# Reshaping a minibinder for a Shewanella TraR/DksA regulator

The target is a TraR/DksA family transcriptional regulator from Shewanella.

Target sequence: MSTTHIRHELSELEANLRKEIGALPPFLEAIGEHYASLSLAELIDKLAQTPLADHPLFCQLNKLDAAFCQLDLGLYGLCSDCEAEIETERLSQDPTEQRCASCAEHYQHEHRHELRLTH

Starting binder: SKSVIKELIELIEEYIEKLEKAKSDEEAQELVAEAVEKFEEIAKRAGEDVLPDIEANARRRKVAYQYSKKRFLILVFKRILEKLKELYANN

Backbone model:
């Protein structure tokens, strides 16, 4: 899959995520009406200073930003833990996936003991 | 702009060395946050988009990479360094 196709897919996901998070009442209170002109980075920076930093949609925005960065650096599709290629099926289900199946399972298991204290 | 690129190269080289010495992923993540702030400060002083793709990545990575493993963060910084050196040589 070409970088142009991947970038188009990520841009469509960005538009969808912006629509979803923009429909949240706390978002309207925190950001106001002029959020559409913000870059993804500016939007993430502003949301990080609000209670929405704990929202699942904010996590998805971060994964999206990471995917864009990785695409720009020629690292898209590499596991952030072991550097192996992320499975094609995982990327087709979530183009912003950061970990291969093995590392994703390991990450959840390893952090299960510490999640209640650090997250 | 060429002197700004050289400043950024030196910053990234400094932080690659620091990252290699980090004792944990959490320490590495904190070092990345520090590097990003300094990178943005240098780019802001220049007042221009010196490296559109790389500058965009520098602005985005603070939050995006805060949970990545030390080894991957080093790989990311080495790729940024490669791009900066290419830009420096071509200007």
């Amino acid at each position: 899959m070409s970088t142009t196709h991947i970038r188009h897919e990520l841009s469509e996901l960005e538009a969808n995520l912006r629509k979803e998070i923009g429909a949240l009442p706390p978002f309207l209170e925190a950001i106001g009406e002029h959020y559409a002109s913000l870059s993804l980075a500016e939007l993430i920076d502003k949301l990080a200073q609000t209670p929405l930093a704990d929202h699942p949609l904010f996590c998805q925005l971060n994964k999206l930003d990471a995917a864009f960065c990785q695409l720009d650096l020629g690292l898209y599709g590499l596991c952030s833990d072991c550097e192996a290629e992320i499975e094609t099926e995982r990327l087709s289900q979530d183009p912003t996936e950061q970990r291969c199946a093995s590392c994703a399972e390991h990450y959840q298991h390893e952090h299960r003991h510490e999640l209640r204290l650090t997250h | 702009s060429k002197s700004v690129i050289k400043e950024l190269i030196e910053l990234i080289e400094e932080y690659i060395e620091k990252l290699e010495k980090a004792k944990s992923d959490e320490e590495a993540q904190e070092l990345v946050a520090e590097a990003v702030e300094k990178f943005e400060e240098i780019a802001k002083r220049a007042g221009e988009d010196v490296l559109p793709d790389i500058e965009a990545n520098a602005r985005r990575r603070k939050v995006a990479y805060q949970y990545s493993k030390k080894r991957f963060l080093i790989l990311v910084f080495k790729r940024i360094l490669e791009k900066l050196k290419e830009l420096y040589a071509n200007n």

All structures and outcomes are computed rather than measured, with changes judged by scoring the predicted interface.

## Asn57Phe + Lys69Glu

Problem: In the starting binder, our first incumbent, Asn57 on helix 3 touches target Cys69, and loop residue Lys69 meets target Asp81. What do a ring and a reversed charge do?

Solution: The variant is predicted to bind far worse, with no reliable pose. Glu69 may repel target Asp81, though either change could be responsible.

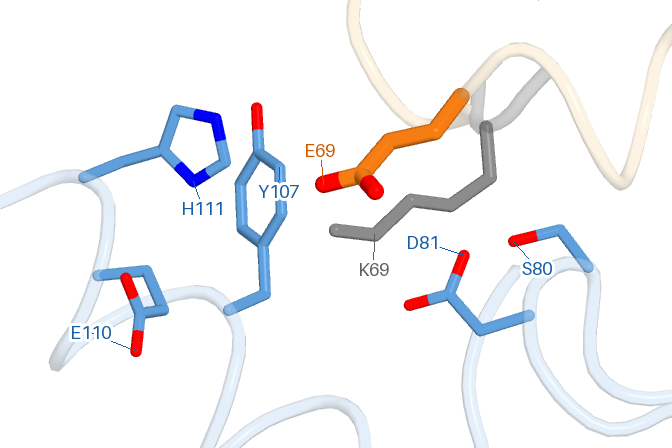
Lys69Glu near target Ser80 and Asp81, with the old side chain gray, the new one orange and target residues blue. Dashes in these pictures mark polar contacts in a single prediction; a bond that most other predictions lack is treated as absent in the text.

## Tyr65Thr + Lys83Tyr

Problem: Binder Tyr65 on helix 3 has no steady partner, while Lys83 on helix 4 hydrogen-bonds to the target's Asp72 backbone and touches its Leu73. How do threonine and tyrosine fare?

Solution: Predicted binding is much weaker, and the placement uncertain. A rigid tyrosine may be unable to reproduce lysine's backbone bond.

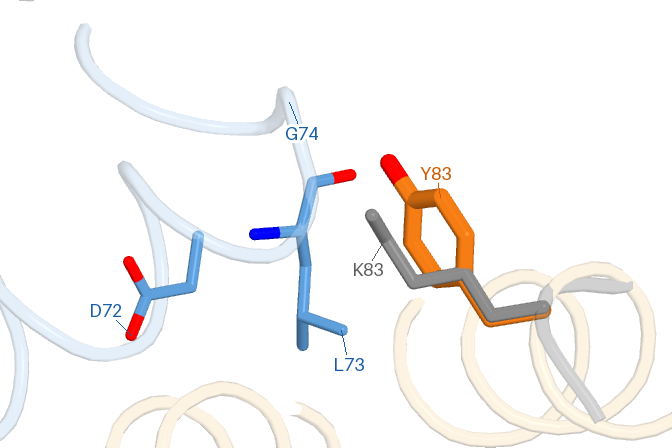
Lys83Tyr, overlaid on the incumbent's pose, near target Asp72 and Leu73.

## Val63Gly + Leu75Glu

Problem: Binder Val63 on helix 3 rests against target Ile44 and Asn62, and binder Leu75 on helix 4 against target Leu75 and Glu83. What if both nonpolar side chains go?

Solution: The variant is inferior by the score and lacks a dependable pose. Glycine may loosen the helix, and glutamate may repel target Glu83.

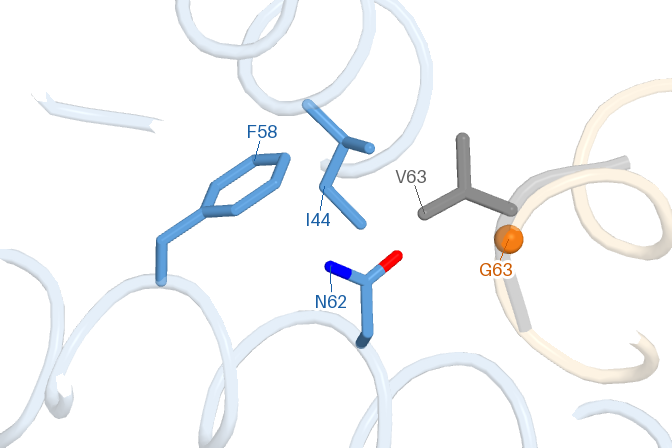
Val63Gly near target Ile44, Phe58 and Asn62.

## Arg71Trp + Arg79Lys

Problem: On binder helix 4, Arg71 forms a salt bridge with target Glu83. Arg79 lies against target Leu73 and Leu75, hydrogen-bonding to the former's backbone. What does replacing both do?

Solution: Predicted binding is weaker. In a shifted pose, Trp71 touches target Asp81, Cys82 and Glu83, and Lys79 keeps only the leucine contacts. The lost polar bonds may outweigh a new bridge from binder Arg59 to target Asp45.

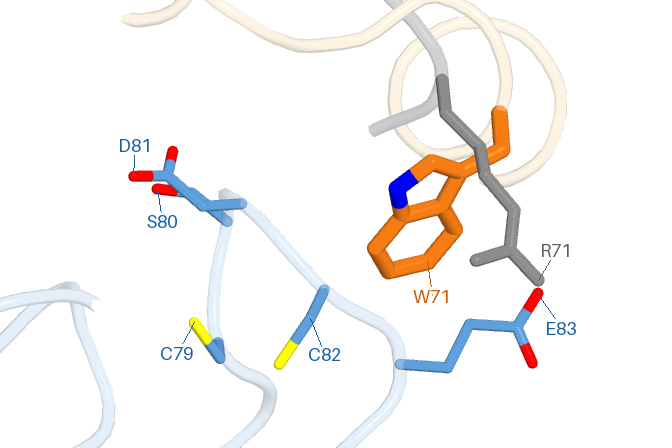
Arg71Trp near target Asp81, Cys82 and Glu83.

## Lys69His + Arg79Ile

Problem: Binder Lys69 sits by target Asp81, and Arg79 bonds to the target's Leu73 backbone. What happens with less positive charge?

Solution: This variant is far inferior by the score and cannot be placed reliably. Isoleucine's side chain cannot donate a hydrogen bond, and mostly neutral histidine may suit the aspartate less.

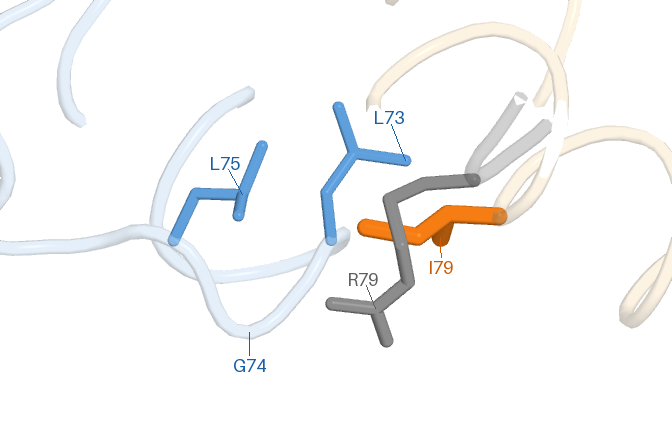
Arg79Ile near target Leu73, Gly74 and Leu75.

## Asn57Trp + Arg79Leu

Problem: Binder Asn57 touches target Cys69, and Arg79 lies across target Leu73 and Leu75. Do hydrophobic replacements suit these neighbours?

Solution: The variant is predicted to bind much worse, with no settled pose. The target's backbone oxygens may need a polar partner, or tryptophan may be too bulky.

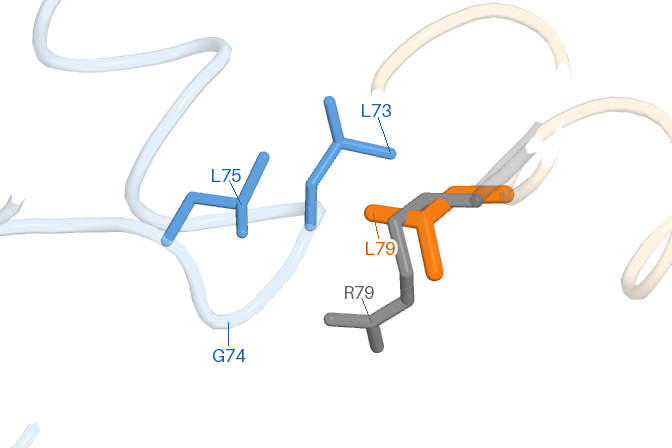
Arg79Leu near target Leu73, Gly74 and Leu75.

## Asp53Arg + Phe72Ala

Problem: Binder Asp53 on helix 3 makes no lasting contact, while Phe72 on helix 4 leans on target Gln70 and Ser80. What follows from reversing the charge and removing the ring?

Solution: Predicted binding is about the same, so the incumbent stays. Arg53 finds no partner, but the pose shifts: Ala72 makes a backbone hydrogen bond with target Glu83, and binder Val63 reaches target Ala66. These gains may offset the missing ring.

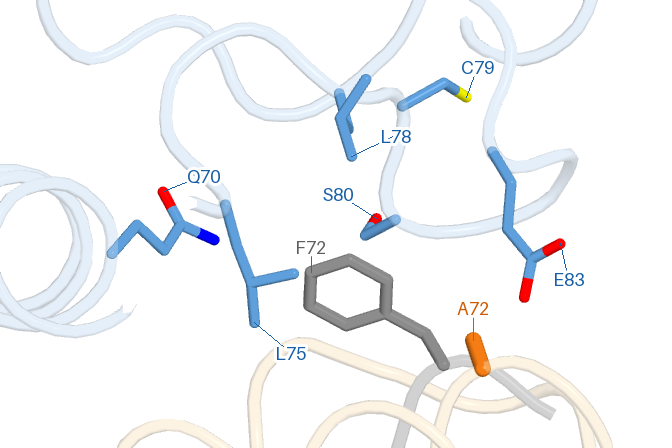
Phe72Ala near target Gln70, Ser80 and Glu83.

## Arg71Tyr + Leu75Phe

Problem: Binder Arg71 pairs with target Glu83, and binder Leu75 touches target Leu75 and Glu83. How do two aromatics fare?

Solution: Predicted binding is far weaker, and the pose unresolved. Phenylalanine may crowd the leucine contact, and tyrosine cannot form the salt bridge.

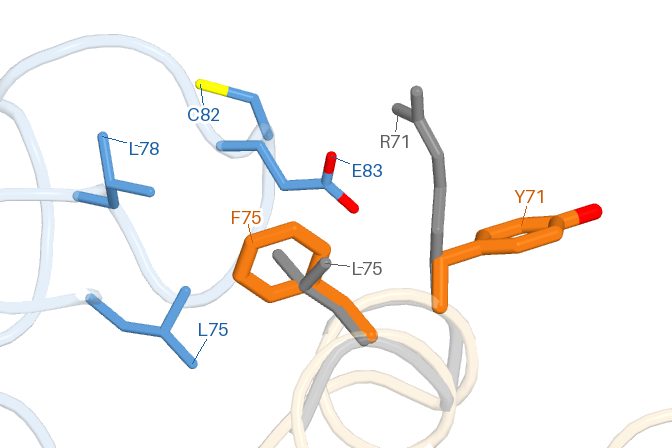
Arg71Tyr + Leu75Phe, overlaid on the incumbent's pose, near target Leu75 and Glu83.

## Tyr67Leu + Arg71Tyr

Problem: Binder loop residue Tyr67 makes a backbone hydrogen bond with target Arg99, and Arg71 bridges to target Glu83. What does this pairing do?

Solution: It is about level by the score and is not adopted. The binder shifts, with Leu67 grazing target Tyr107 and Tyr71 hydrogen-bonding to the backbones of target Cys79 and Cys82. Those bonds may replace the bridge, casting suspicion on Leu75Phe in the previous variant.

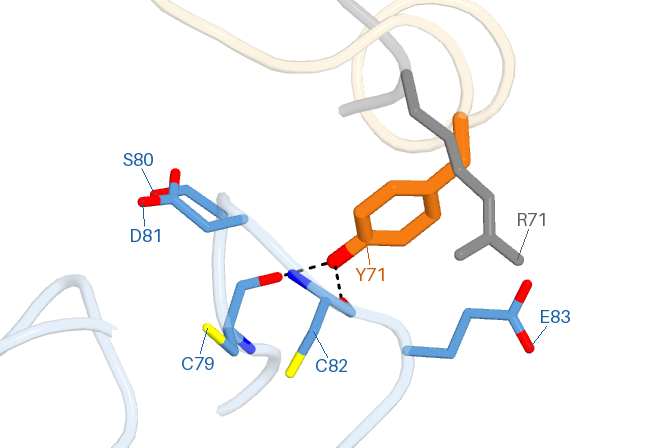
Arg71Tyr near target Cys79, Cys82 and Glu83.

## Arg79Phe + Ile80Leu

Problem: Arg79 and Ile80 on binder helix 4 both touch target Leu73, with arginine also bonding to its backbone. What do phenylalanine and leucine offer?

Solution: The variant is predicted to bind far worse, and its placement is unclear. Every variant with a nonpolar residue 79 has fared badly, suggesting a need for polarity, though each carries a second change.

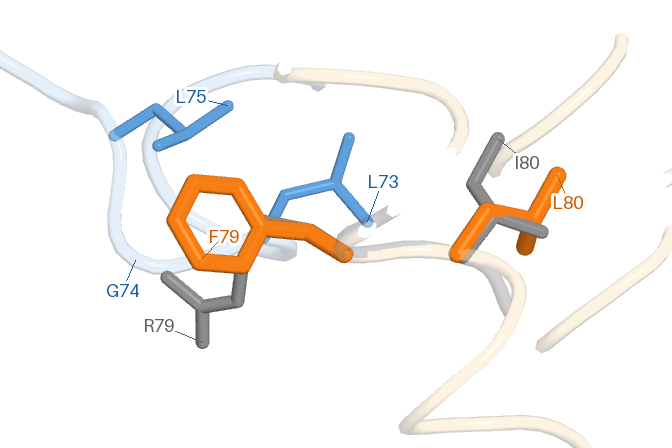
Arg79Phe + Ile80Leu, overlaid on the incumbent's pose, near target Leu73 and Leu75.

## Tyr65Arg + Lys69His

Problem: Binder Tyr65 lacks a steady contact, while Lys69 touches target Asp81. What if the positive charge moves from loop to helix?

Solution: Predicted binding is weaker, without a trustworthy pose. All the Lys69 replacements accompany losses, hinting that a positive charge belongs beside target Asp81.

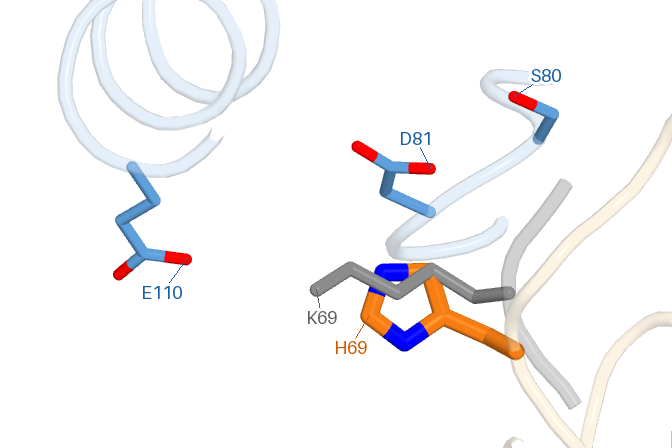
Lys69His near target Ser80, Asp81 and Glu110.

## Val63Ser + Ser68Pro

Problem: Binder Val63 contacts target Ile44 and Asn62, and loop residue Ser68 brushes target Ser80. What do a hydroxyl and a proline bring?

Solution: The variant is predicted to bind better and becomes the incumbent. Ser63 hydrogen-bonds to the target's Asp65 and Asn62 backbone, while Pro68 skims target Asp81 and Arg99. Either the new bonds or a stiffer loop could explain the gain.

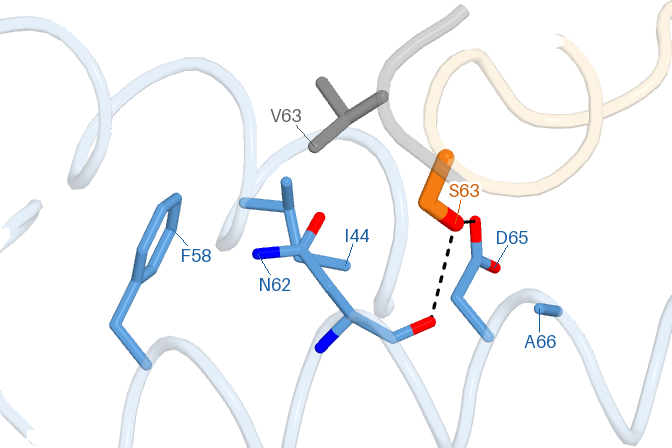
Val63Ser near target Ile44, Asn62 and Asp65.

## Glu48Asp + Arg79Lys

Problem: Binder loop residue Glu48 has no steady partner, and Arg79 bonds to the target's Leu73 backbone. Do changes that preserve charge matter?

Solution: Predicted binding is essentially unchanged, and the incumbent stays. Asp48 remains unengaged, Lys79 touches target Leu73 and Leu75 without the bond, and binder Arg60 leaves target Cys69. A long, positive side chain may suffice at 79.

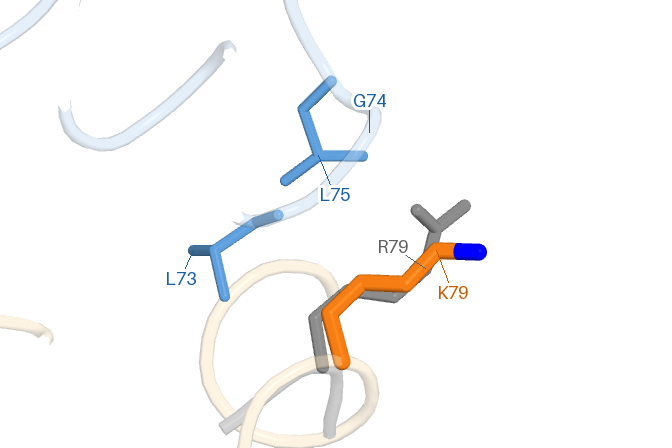
Arg79Lys near target Leu73, Gly74 and Leu75.

## Gln66Asn + Ala89Asp

Problem: Neither Gln66 on binder helix 3 nor Ala89 on helix 4 steadily touches the target. What if one shortens and the other turns acidic?

Solution: The variant roughly ties by the score and is set aside. Asn66 just reaches target Asn62, Asp89 finds no partner, and binder Arg60 loses target Cys69. Both changes seem peripheral in this pose.

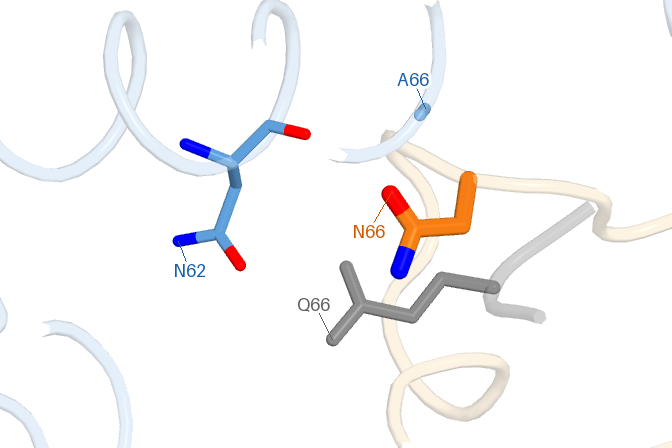
Gln66Asn near target Asn62 and Ala66, with the incumbent overlaid on the variant's pose.

## Gln66Asn + Arg79Lys

Problem: Binder Gln66 is unengaged, while Arg79 contacts target Leu73 and Leu75. How do these two changes behave together?

Solution: The variant is predicted to bind about as well, leaving the incumbent in place. Asn66 makes no lasting contact, and Lys79 keeps both leucine contacts, again suggesting that the backbone bond is dispensable if the charge remains.

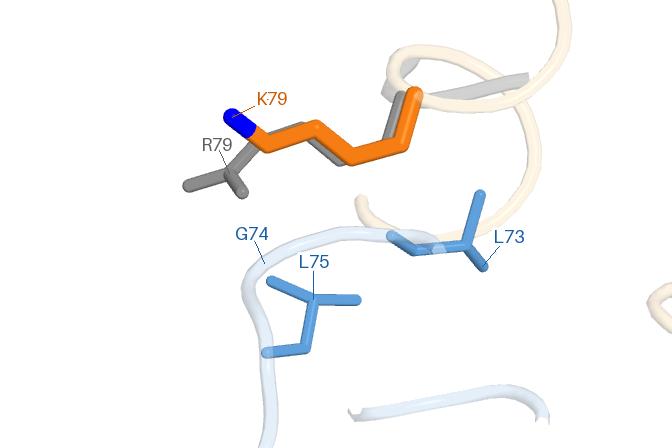
Arg79Lys beside target Leu73, Gly74 and Leu75.

## Arg61Leu + Ser63Val

Problem: On binder helix 3, Arg61 grazes target Cys69, and Ser63 hydrogen-bonds to target Asn62 and Asp65. What happens with leucine added and valine restored?

Solution: Predicted binding is far stronger, making this the incumbent. Leu61 has no steady target contact, and Val63 now nestles against target Asp65, Ala66 and Cys69. Binder Arg59 gains a salt bridge to target Asp65, Arg60 meets target Asp72, and Gln66 bonds to the target's Asn62 backbone. Leucine may help seat the helix, but its own contacts do not explain the gain.

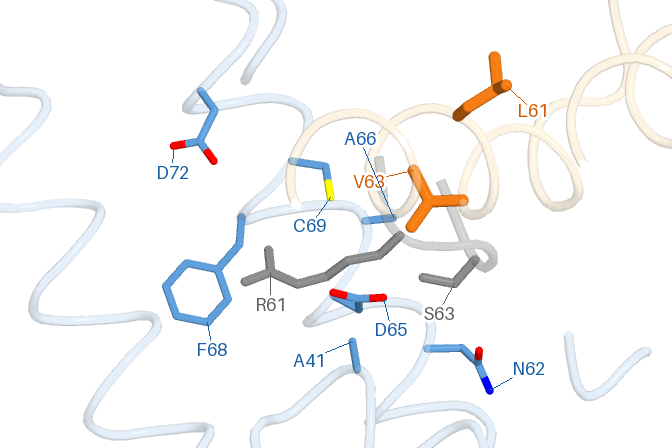
Arg61Leu + Ser63Val near target Asp65, Ala66 and Cys69.

## Arg61Leu + Ser68Pro in the whole complex

This last incumbent is the best design overall. It differs from the start by Arg61Leu + Ser68Pro, neither tested alone, and is far superior by the score, with a confidently modelled interface.

Final binder: SKSVIKELIELIEEYIEKLEKAKSDEEAQELVAEAVEKFEEIAKRAGEDVLPDIEANARRLKVAYQYPKKRFLILVFKRILEKLKELYANN

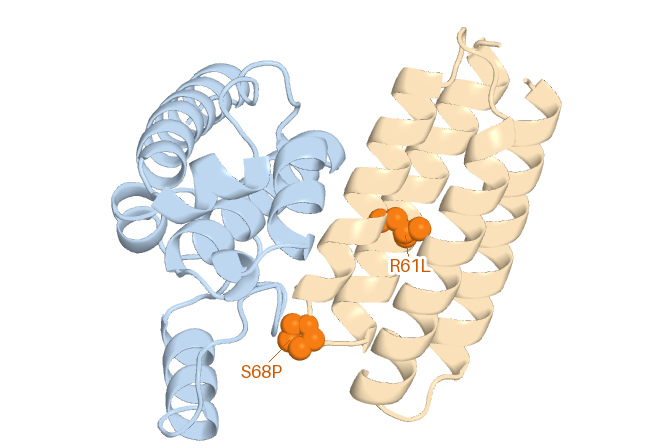
The final complex, with the target pale blue, the binder pale orange and side chains that differ from the start as orange spheres.

## What does this target want from a binder?

The predictions favor positive side chains facing the target's acids. Binder Arg59, Arg60, Lys62 and Arg71 bridge to target Asp65, Asp72, Asp45 and Glu83 respectively, and binder Lys69 sits by target Asp81.

Around target Leu73 and Leu75, they favor aliphatic binder Leu75 and Ile80, alongside long, positive Arg79 and Lys83, which reach the target's backbone. Lysine can serve at 79, and binder positions 71 and 72 show some tolerance when the pose shifts.

Near the end of binder helix 3, the favored combination is Leu61, compact Val63 and Pro68, with polar Gln66 bonding to target Asn62 and Gln98, and Tyr67 to target Gln70.

On the evidence of paired changes, the predictions argue against giving the binder nonpolar residues at 79, aromatics at 57, 75 or 83, glutamate at 75, glycine at 63, or glutamate or histidine at 69.